# Reading a Helical Face: A Nanobody Against a Winged Helix-Turn-Helix Domain

How does a binder hold a surface that is mostly greasy but dotted with polar and charged groups? That is the problem here. The target is a winged helix-turn-helix domain-containing protein from an unclassified Candidatus Omnitrophota bacterium, and the binder is a nanobody, which reaches it with three loops, CDR1 to CDR3. All structures and binding changes below are a model's predictions; none has been observed in an experiment.

Target sequence: MITEIGIVAGEIWQFLDGKKTVTTDELTKELKRPRELVMMSLGWLAREGHITLWISGSDYSAVLNRK

Starting nanobody: QVQLVESGGGLVQAGGSLRLSCAASGRTDSILSMGWFRQAQGKEREFVATIRFFSGGTYYTNSVKGRFTISRDDATNTVYLQMNSLKPEDTAIYYCAANGPFNFKRPDRPESYNYWGQGTQVTVSS

Here is the predicted structure of the unmutated complex.
């Protein structure tokens, strides 16, 4: 589980790099990973300061933090 | 773990070309990016190029842009560095490096890479 979270976190990070805000629905579709795993990986990325994550309508949105 | 083995180094005249290869083995499904660093005698190890496995993005240090190309064979766990228009200042030991899970630092920093090869010598004569 932890290794999978780290791999998916890296895929999310690579997907977001060079992009504007994306939704969690877009991420699950593009990564082809279970939504639960995507959400755990987003949580880790946000906790570590790599992304900003917020509620946007009925979904979550994410963007890479600068630097 | 992941093991990296470089090959393709050698002696070449200025203006020539070389292609370096890096074969990865072990837990290769956990690799998120691979890249190349080089170290000339008496200097610090410097970033050359990296390729991201998921996005396909490539990044180069300025001094090699337009001359070097990093690529990946998707069917194998092998990354290549095609080096064209070589100059004497490209002389160095070239190291392959790989980044795994949870290590999201800048691609131009050695600290961003968990695994390293033994290095292959590239010598460019005048």
């Amino acid at each position: 589980m932890i290794t999978e979270i780290g791999i998916v976190a890296g895929e999310i990070w690579q997907f977001l790099d060079g992009k504007k805000t994306v939704t969690t629905d877009e991420l699950t579709k593009e990564l082809k990973r279970p939504r639960e795993l995507v959400m755990m990986s987003l949580g880790w990325l946000a906790r570590e300061g790599h992304i900003t994550l917020w509620i946007s309508g009925s979904d979550y949105s994410a963007v890479l933090n600068r630097k | 773990q992941v093991q990296l083995v470089e090959s393709g180094g050698g002696l070449v005249q200025a203006g020539g070309s070389l292609r370096l290869s890096c074969a990865a083995s072990g837990r290769t499904d956990s690799i998120l990016s691979m890249g190349w660093f080089r170290q000339a005698q008496g200097k610090e190890r410097e970033f050359v190029a990296t390729i991201r496995f998921f996005s396909g993005g490539t990044y180069y240090t300025n001094s090699v842009k337009g001359r070097f190309t990093i690529s990946r064979d998707d069917a194998t766990n092998t990354v290549y560095l095609q080096m064209n228009s070589l100059k004497p200042e490209d002389t160095a030991i070239y190291y392959c490096a790989a980044n795994g899970p949870f290590n999201f630092k800048r691609p131009d920093r050695p600290e961003s890479y968990n695994y390293w090869g033994q290095g292959t010598q590239v010598t460019v004569s005048s």

Residues are numbered sequentially along each chain. On the target, I7, G10, W13, F15, L31 and W44 offer nonpolar surface, while Q14, D17, H50 and K67 add polarity or charge. In the starting model, the binder's F54 (CDR2) and its F102 and F104 (CDR3) cover much of the greasy area. R52 (CDR2) forms a salt bridge with target D17, and the backbones of L32, F54 and S55 hydrogen-bond target Q14. This design is the first baseline.

## 1. F53→W and N99→I

Q: F53 in CDR2 only grazes target Q14, and N99 in CDR3 has no steady contact. Statement: mutating them to W and I would impair recognition of the target. True?

A: True, recognition is predicted to be impaired, so the baseline stays. The model finds no clear pose for this mutant. As neither old residue does much at the interface, the contacts don't explain the loss.

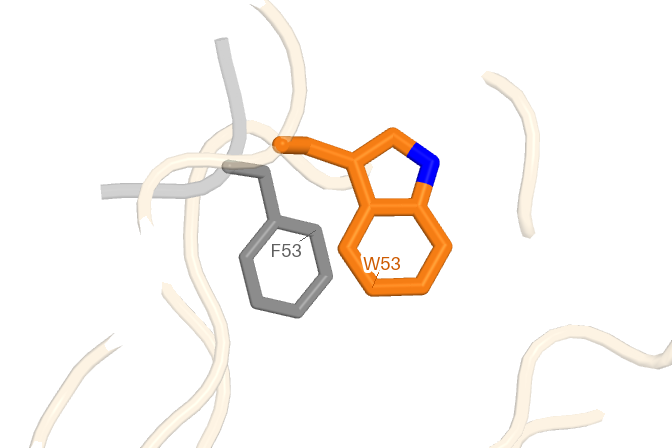
F53→W in close-up, with the old side chain gray and the new one orange; no target residue is close enough to be drawn in blue. Throughout, dashed lines are the polar contacts of just the one model drawn; a bond that most other predictions lack is treated as absent in the text.

## 2. S33→M, F54→Y and R109→E

Q: F54 packs against target E11, Q14, F15 and L31, and its backbone hydrogen-bonds Q14. S33 (CDR1) and R109 (CDR3) have no steady contacts. Is this triple mutant worth pursuing for binding?

A: No, it is predicted to bind far worse, and the baseline is kept. No reliable pose emerges. One possible factor is the hydroxyl that Y brings to a largely nonpolar pocket, but three mutations arrive together.

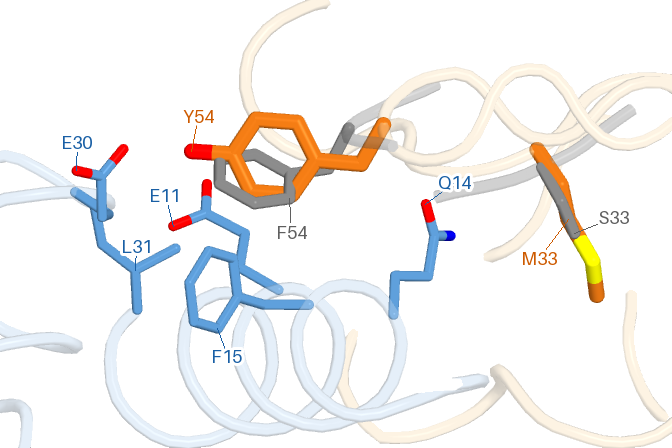
F54→Y and S33→M, shown with target residues E11, Q14, F15, E30 and L31.

## 3. F54→Y and P101→Y

Q: F54 is in the same pocket as before, and P101 in CDR3 packs on target G6 and I7. Would putting tyrosine at both positions disrupt binding to the target?

A: Yes, binding is predicted to be badly disrupted; the baseline is unchanged. The model can't place the mutant with confidence. Y is much bulkier than P, which may suit the surface at G6 poorly, though the two effects can't be separated.

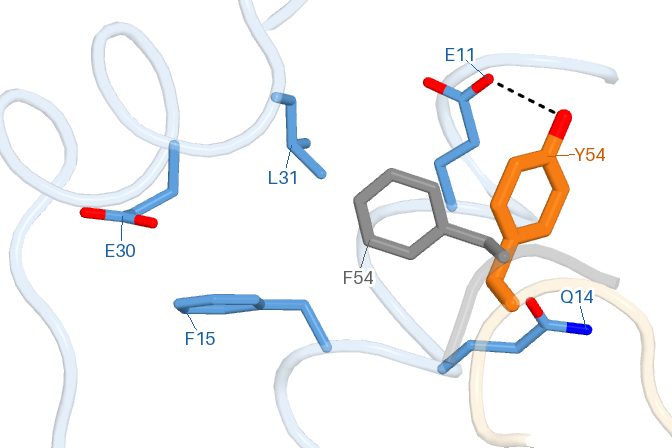
F54→Y, shown with target residues E11, Q14, F15, E30 and L31.

## 4. R52→W, F54→W and F102→Y

Q: R52 packs on target W13, Q14 and D17 and pairs its charge with D17. F54 fills its pocket, and F102 packs on I2, I5, G6 and W44. Statement: this triple mutant would impair recognition. True?

A: True, weaker recognition is predicted, and the baseline stands. The pose is uncertain. W has no positive charge to offer D17, a likely cost, but the other two mutations may matter as much.

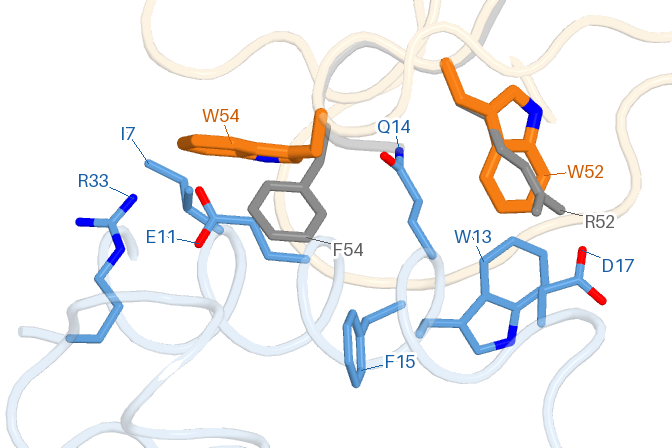
F54→W and R52→W, laid onto the earlier design's pose, near target residues W13, Q14, F15 and D17.

## 5. S55→A and F104→Y

Q: S55 in CDR2 packs on target Q14 and hydrogen-bonds it through its backbone. F104 in CDR3 spreads over A9, G10, W13, W44, L45 and H50. Is this double mutant worth pursuing for binding?

A: No, it is expected to bind worse, so the baseline remains. With no dependable pose, new contacts can't be read. A can still offer its backbone, so the polar hydroxyl added at 104 is perhaps the likelier problem.

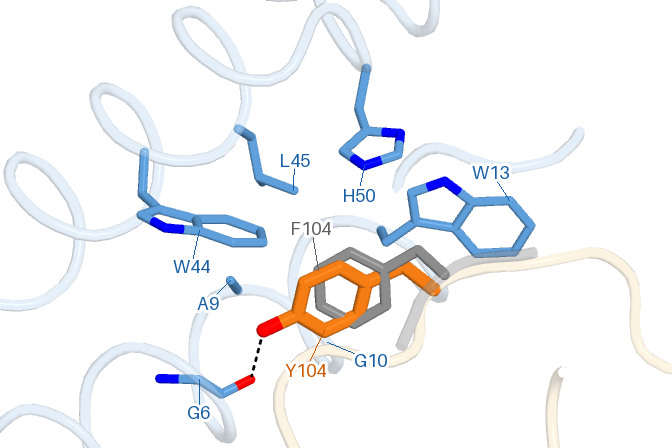
F104→Y, shown with target residues A9, G10, W13, W44, L45 and H50.

## 6. S30→F, L32→N and F102→W

Q: S30 in CDR1 lightly touches target I7. Its neighbor L32 packs on G10, with a backbone hydrogen bond to Q14, and F102 packs on I2, I5, G6 and W44. Would this triple mutant disrupt binding?

A: Yes, a severe disruption is predicted, and the baseline carries on. The model commits to no pose. Replacing greasy L with polar N probably gives up nonpolar contact, although the mutant can't show how much that counts.

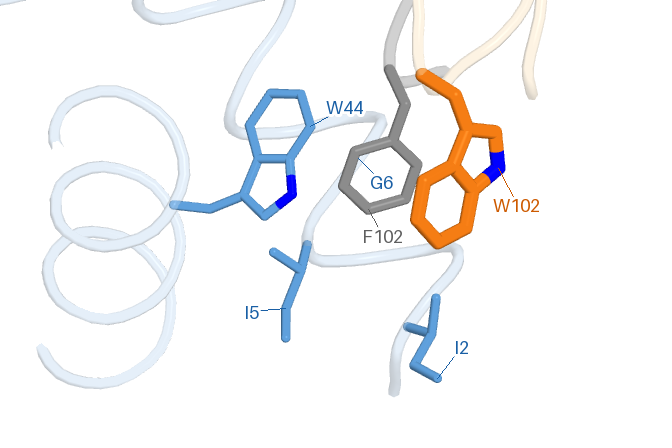
F102→W, laid onto the earlier design's pose, with target residues I2, I5, G6 and W44.

## 7. S30→A and F104→L

Q: S30 still just touches target I7, and F104 covers A9, G10, W13, W44, L45 and H50. Statement: mutating them to A and L would impair recognition. True?

A: Not true; recognition is predicted to improve, and this mutant becomes the baseline. A30 now packs on I7, while L104 keeps W13, W44 and H50 but gives up the rest. R52 also loses its packing on D17. Nonpolar A may suit I7 better than S does, but the pair shares the credit.

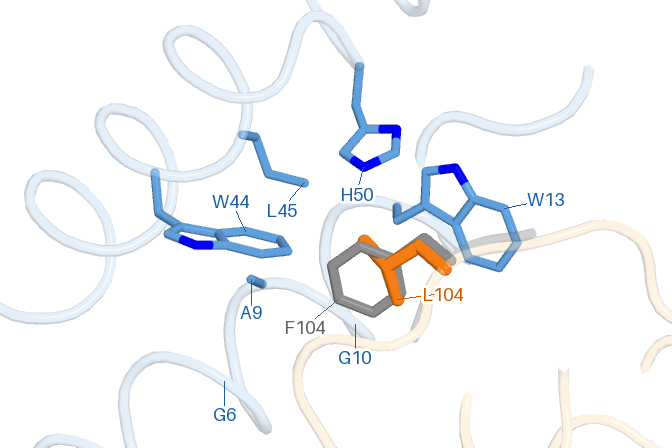
F104→L, shown with target residues A9, G10, W13, W44, L45 and H50.

## 8. D29→S and P101→V

Q: In the new baseline, D29 in CDR1 makes slight contact with target I7, and P101 packs on G6. Is this double mutant worth pursuing for binding?

A: No, it is predicted to bind far worse, and the baseline holds. Its pose is unclear. V is nonpolar like P, so lost greasiness is not an obvious cause, and the contacts leave the result unexplained.

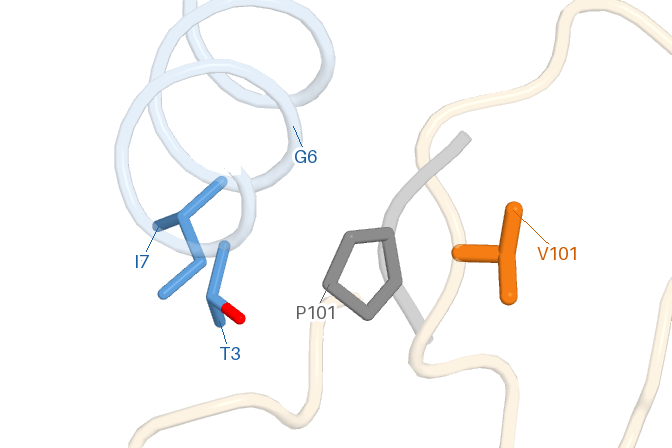
P101→V, laid onto the earlier design's pose, with target residues T3, G6 and I7.

## 9. L32→M and Y59→N

Q: L32 packs on target I7 and G10 and hydrogen-bonds Q14 through its backbone. Y59 in CDR2 hydrogen-bonds D17. Would this double mutant disrupt binding to the target?

A: Yes, binding is predicted to weaken, and the baseline is retained. M32 reproduces every contact of L32, whereas N59 has no steady contact. The lost hydrogen bond is the visible difference, but whether it causes the drop is uncertain.

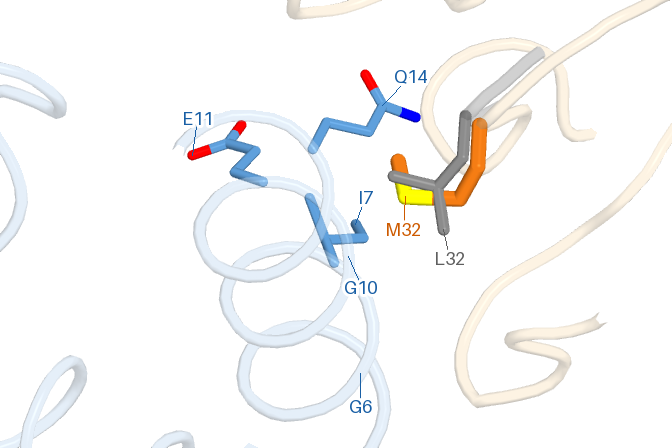
L32→M, shown with target residues G6, I7, G10, E11 and Q14.

## 10. R52→K and S55→A

Q: R52 packs on target W13 and Q14 and forms a salt bridge with D17; S55 packs on Q14 and hydrogen-bonds it through its backbone. Statement: this double mutant would impair recognition. True?

A: True, recognition is predicted to be impaired, and the baseline survives. K52 keeps the salt bridge and Q14 but loses W13. A55 keeps both of its contacts, yet nearby F54 no longer packs on F15 or L31. The lost nonpolar contact probably contributes.

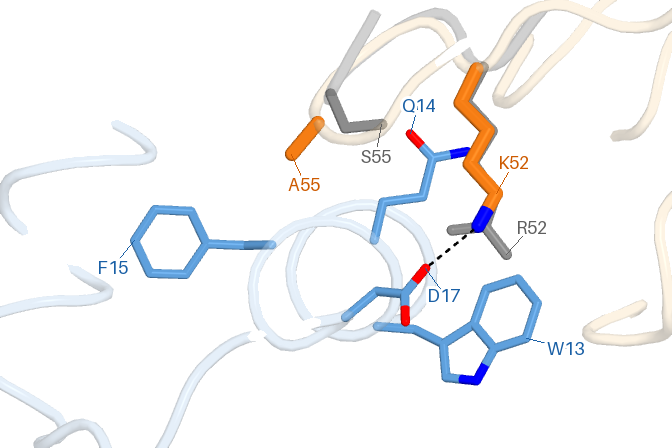
R52→K and S55→A, shown with target residues W13, Q14, F15 and D17.

## 11. F102→I and K105→Y

Q: F102 packs on target I2, I5, G6 and W44, while K105, also in CDR3, only skims W13. Is this double mutant worth pursuing for binding?

A: No, much weaker binding is predicted, so the baseline stays put. The model offers no trustworthy pose. I is greasy but not aromatic, which may serve W44 less well; the part played by Y105 is unknown.

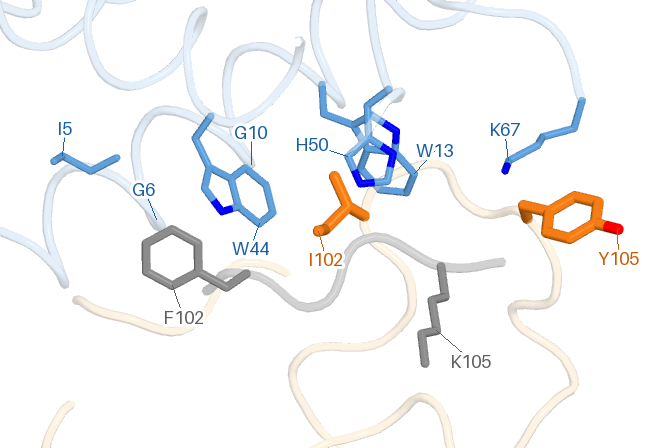
F102→I and K105→Y, laid onto the earlier design's pose, near target residues I5, G6, W13 and W44.

## 12. A30→S, F54→Y and L104→G

Q: A30 packs on target I7, F54 fills its pocket by E11, Q14, F15 and L31, and L104 packs on W13, W44 and H50. Would this triple mutant disrupt binding?

A: Yes, disruption is predicted, and the baseline is not replaced. Y54 keeps all of F54's contacts and adds a hydrogen bond to the backbone of E30. S30 merely touches I7, and G104 scarcely reaches H50. F102 shifts from I2, I5 and G6 toward A9 and G10, gaining a backbone-to-backbone hydrogen bond with G6. Less nonpolar contact may outweigh the added hydrogen bonds.

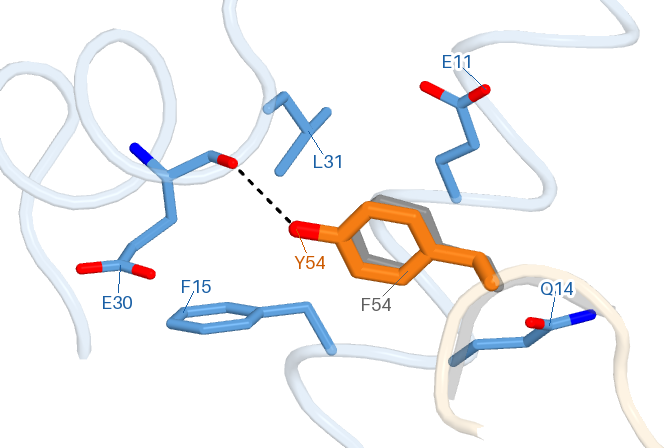
F54→Y, shown with target residues E11, Q14, F15, E30 and L31.

## 13. F54→I and L104→F

Q: F54 sits among target E11, Q14, F15 and L31, and L104 packs on W13, W44 and H50. Statement: this double mutant would impair recognition. True?

A: True, a large loss of recognition is predicted, and the baseline is untouched. No firm pose results. I54 lacks the aromatic ring that F54 sets beside F15, a plausible cost, but F104 changes at the same time.

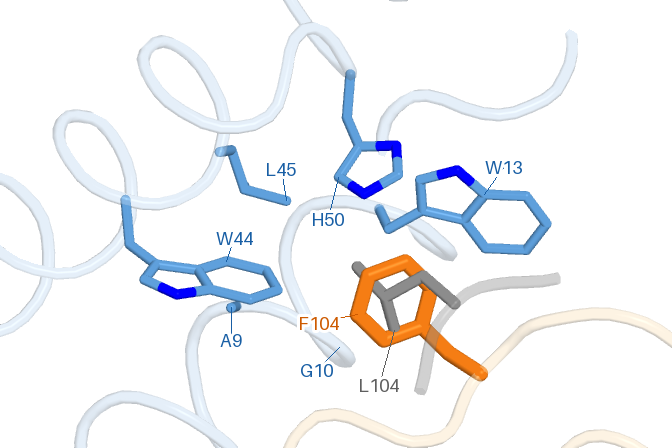
L104→F, shown with target residues A9, G10, W13, W44, L45 and H50.

## 14. S55→A, Y59→H and L104→G

Q: S55 packs on target Q14 and hydrogen-bonds it through its backbone, Y59 hydrogen-bonds D17, and L104 packs on W13, W44 and H50. Is this triple mutant worth pursuing for binding?

A: Yes, it is predicted to bind far better, and it becomes the baseline. A55 keeps both contacts, H59 has none that is steady, and G104 hydrogen-bonds H50 through its backbone. Elsewhere, S33 gains a hydrogen bond to Q14, P101 packs on I7, and F102 gains a backbone-to-backbone hydrogen bond with G6 while leaving I2 and I5. Tiny G may let CDR3 settle differently, but the three mutations aren't tested apart.

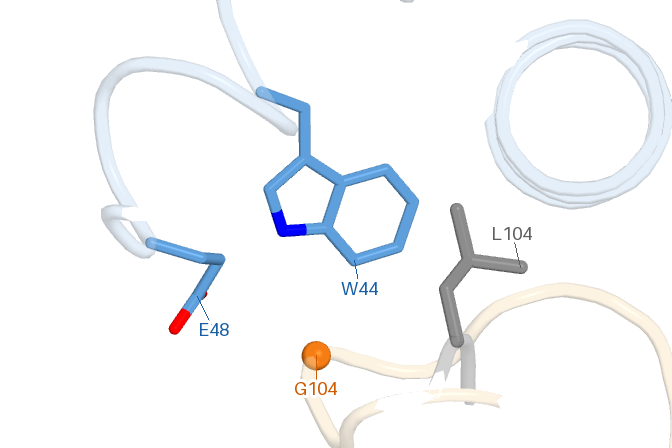
L104→G, with the old binder laid onto the new pose, near target residues W44 and E48.

## 15. L32→V and S33→H

Q: L32 packs on target G10 and Q14, with its backbone hydrogen-bonded to Q14, and S33 now hydrogen-bonds Q14 too. Would this double mutant disrupt binding to the target?

A: Yes, binding is predicted to be strongly disrupted, leaving the baseline as it is. The pose is not resolved. H is much larger than S and may crowd the spot near Q14, but V32 could be equally responsible.

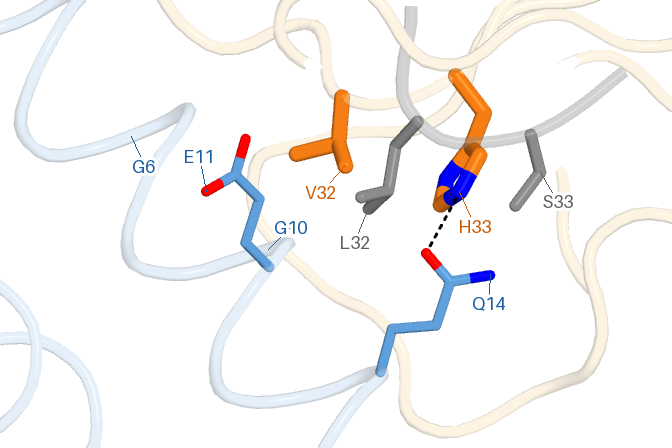
L32→V and S33→H, shown with target residues G6, G10, E11 and Q14.

## 16. D29→R, R106→L and D108→G

Q: D29 has no steady contact. In CDR3, R106 packs on target W13 but lies near like-charged K67, and D108 packs on W13. Statement: this triple mutant would impair recognition. True?

A: True, recognition is predicted to fall sharply, and the baseline persists. R29 gains a salt bridge with E4, and L106 packs on W13 and H50. But G108 loses W13, and S33 loses its hydrogen bond to Q14. Those losses may outweigh the gains.

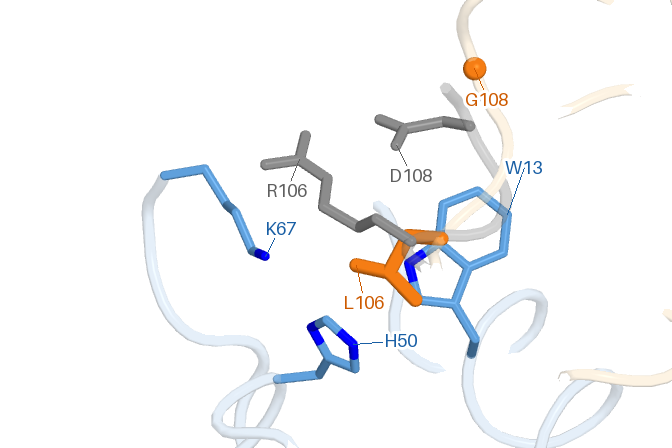
R106→L and D108→G, shown with target residues W13, H50 and K67.

## 17. L32→I and F54→L

Q: L32 packs on target G10 and Q14, and F54 on E11, Q14, F15 and L31; both also hydrogen-bond Q14 through their backbones. Is this double mutant worth pursuing for binding?

A: No, far weaker binding is predicted, and the baseline is kept. The model reaches no settled pose. Both newcomers are nonpolar, so greasiness alone seems insufficient; the missing aromatic ring at 54 may matter.

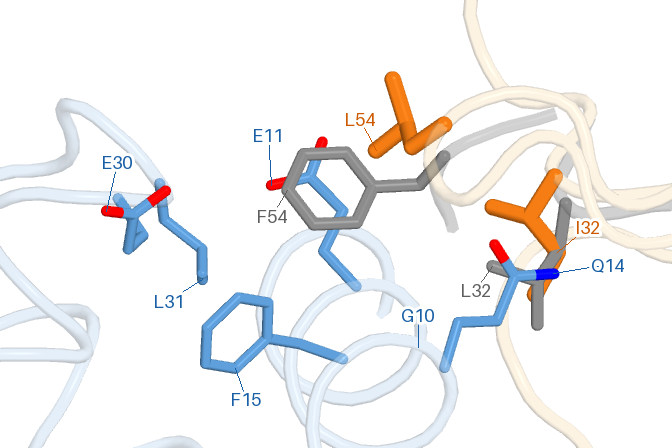
F54→L and L32→I, laid onto the earlier design's pose, with target residues G10, E11, Q14, F15 and L31.

## 18. D29→W and R109→A

Q: D29 has no steady contact, and R109 sits near target K67, which carries the same charge. Would this double mutant disrupt binding to the target?

A: No, it is predicted to enhance binding, and it becomes the baseline. W29 packs on T3 and I7, while A30 gives up its packing on I7. A109 makes no steady contact but removes a like charge near K67. Added nonpolar contact and eased repulsion are both plausible reasons, and their shares are unknown.

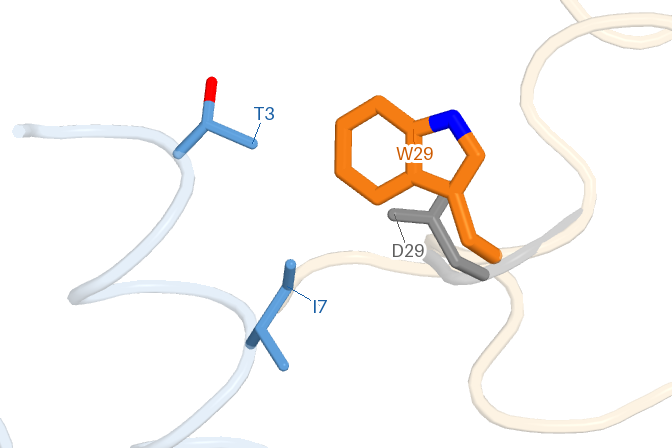
D29→W, shown with target residues T3 and I7.

## 19. F54→I and G104→F

Q: F54 remains in its pocket by target E11, Q14, F15 and L31, and G104 hydrogen-bonds H50 through its backbone. Statement: this double mutant would impair recognition. True?

A: True, a severe impairment is predicted, and the baseline stands. The mutant has no well-defined pose. Losing the ring at 54 and adding a bulky one at 104 could each hurt.

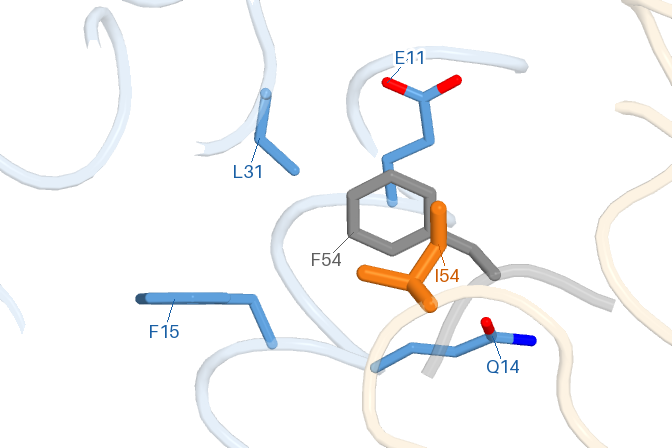
F54→I, shown with target residues E11, Q14, F15 and L31.

## The final design

The best design overall is the D29→W, R109→A mutant, which also carries S30→A, S55→A, Y59→H and F104→G. It is predicted to bind far better than the starting nanobody.

Final nanobody: QVQLVESGGGLVQAGGSLRLSCAASGRTWAILSMGWFRQAQGKEREFVATIRFFAGGTHYTNSVKGRFTISRDDATNTVYLQMNSLKPEDTAIYYCAANGPFNGKRPDAPESYNYWGQGTQVTVSS

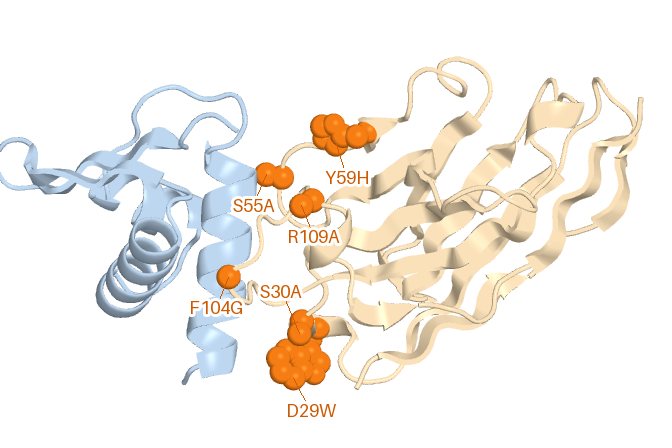
The whole final complex, with the target pale blue, the binder pale orange, and side chains that differ from the start as orange spheres.

## What this target wants from a binder

The predictions favor an aromatic, purely nonpolar side chain at 54, facing F15 and L31. Every mutant replacing F54 with Y, W, I or L ranks worse, though always with other mutations. F102 follows the same pattern: Y, W and I all appear in losing mutants, and F102 ends up packed on G6, A9, W44, L45, E48 and H50. L32 and P101 also look best left alone, with the same doubt.

At 52, arginine pairs with D17 and packs on W13; K keeps only the charge pairing, and W cannot supply it. At 29, W is favored beside T3 and I7, while S and R appear only in losing mutants.

Position 104 depends on context. L and then G appear in improved designs, but G also appears in a losing one, and returning to F loses twice alongside F54→I. Alanine at 55 likewise both wins and loses, keeping its Q14 contacts wherever the pose is clear. The hydrogen bond from Y59 to D17 seems dispensable, since the design improves greatly without it.

Near K67, the predictions favor avoiding extra positive charge; D108 ends up in a salt bridge with it. But R109→E sits in a losing mutant, so negative charge is no guaranteed remedy. Overall, they favor keeping the aromatic anchors and the R52 charge pairing, and judging small changes around them in combination.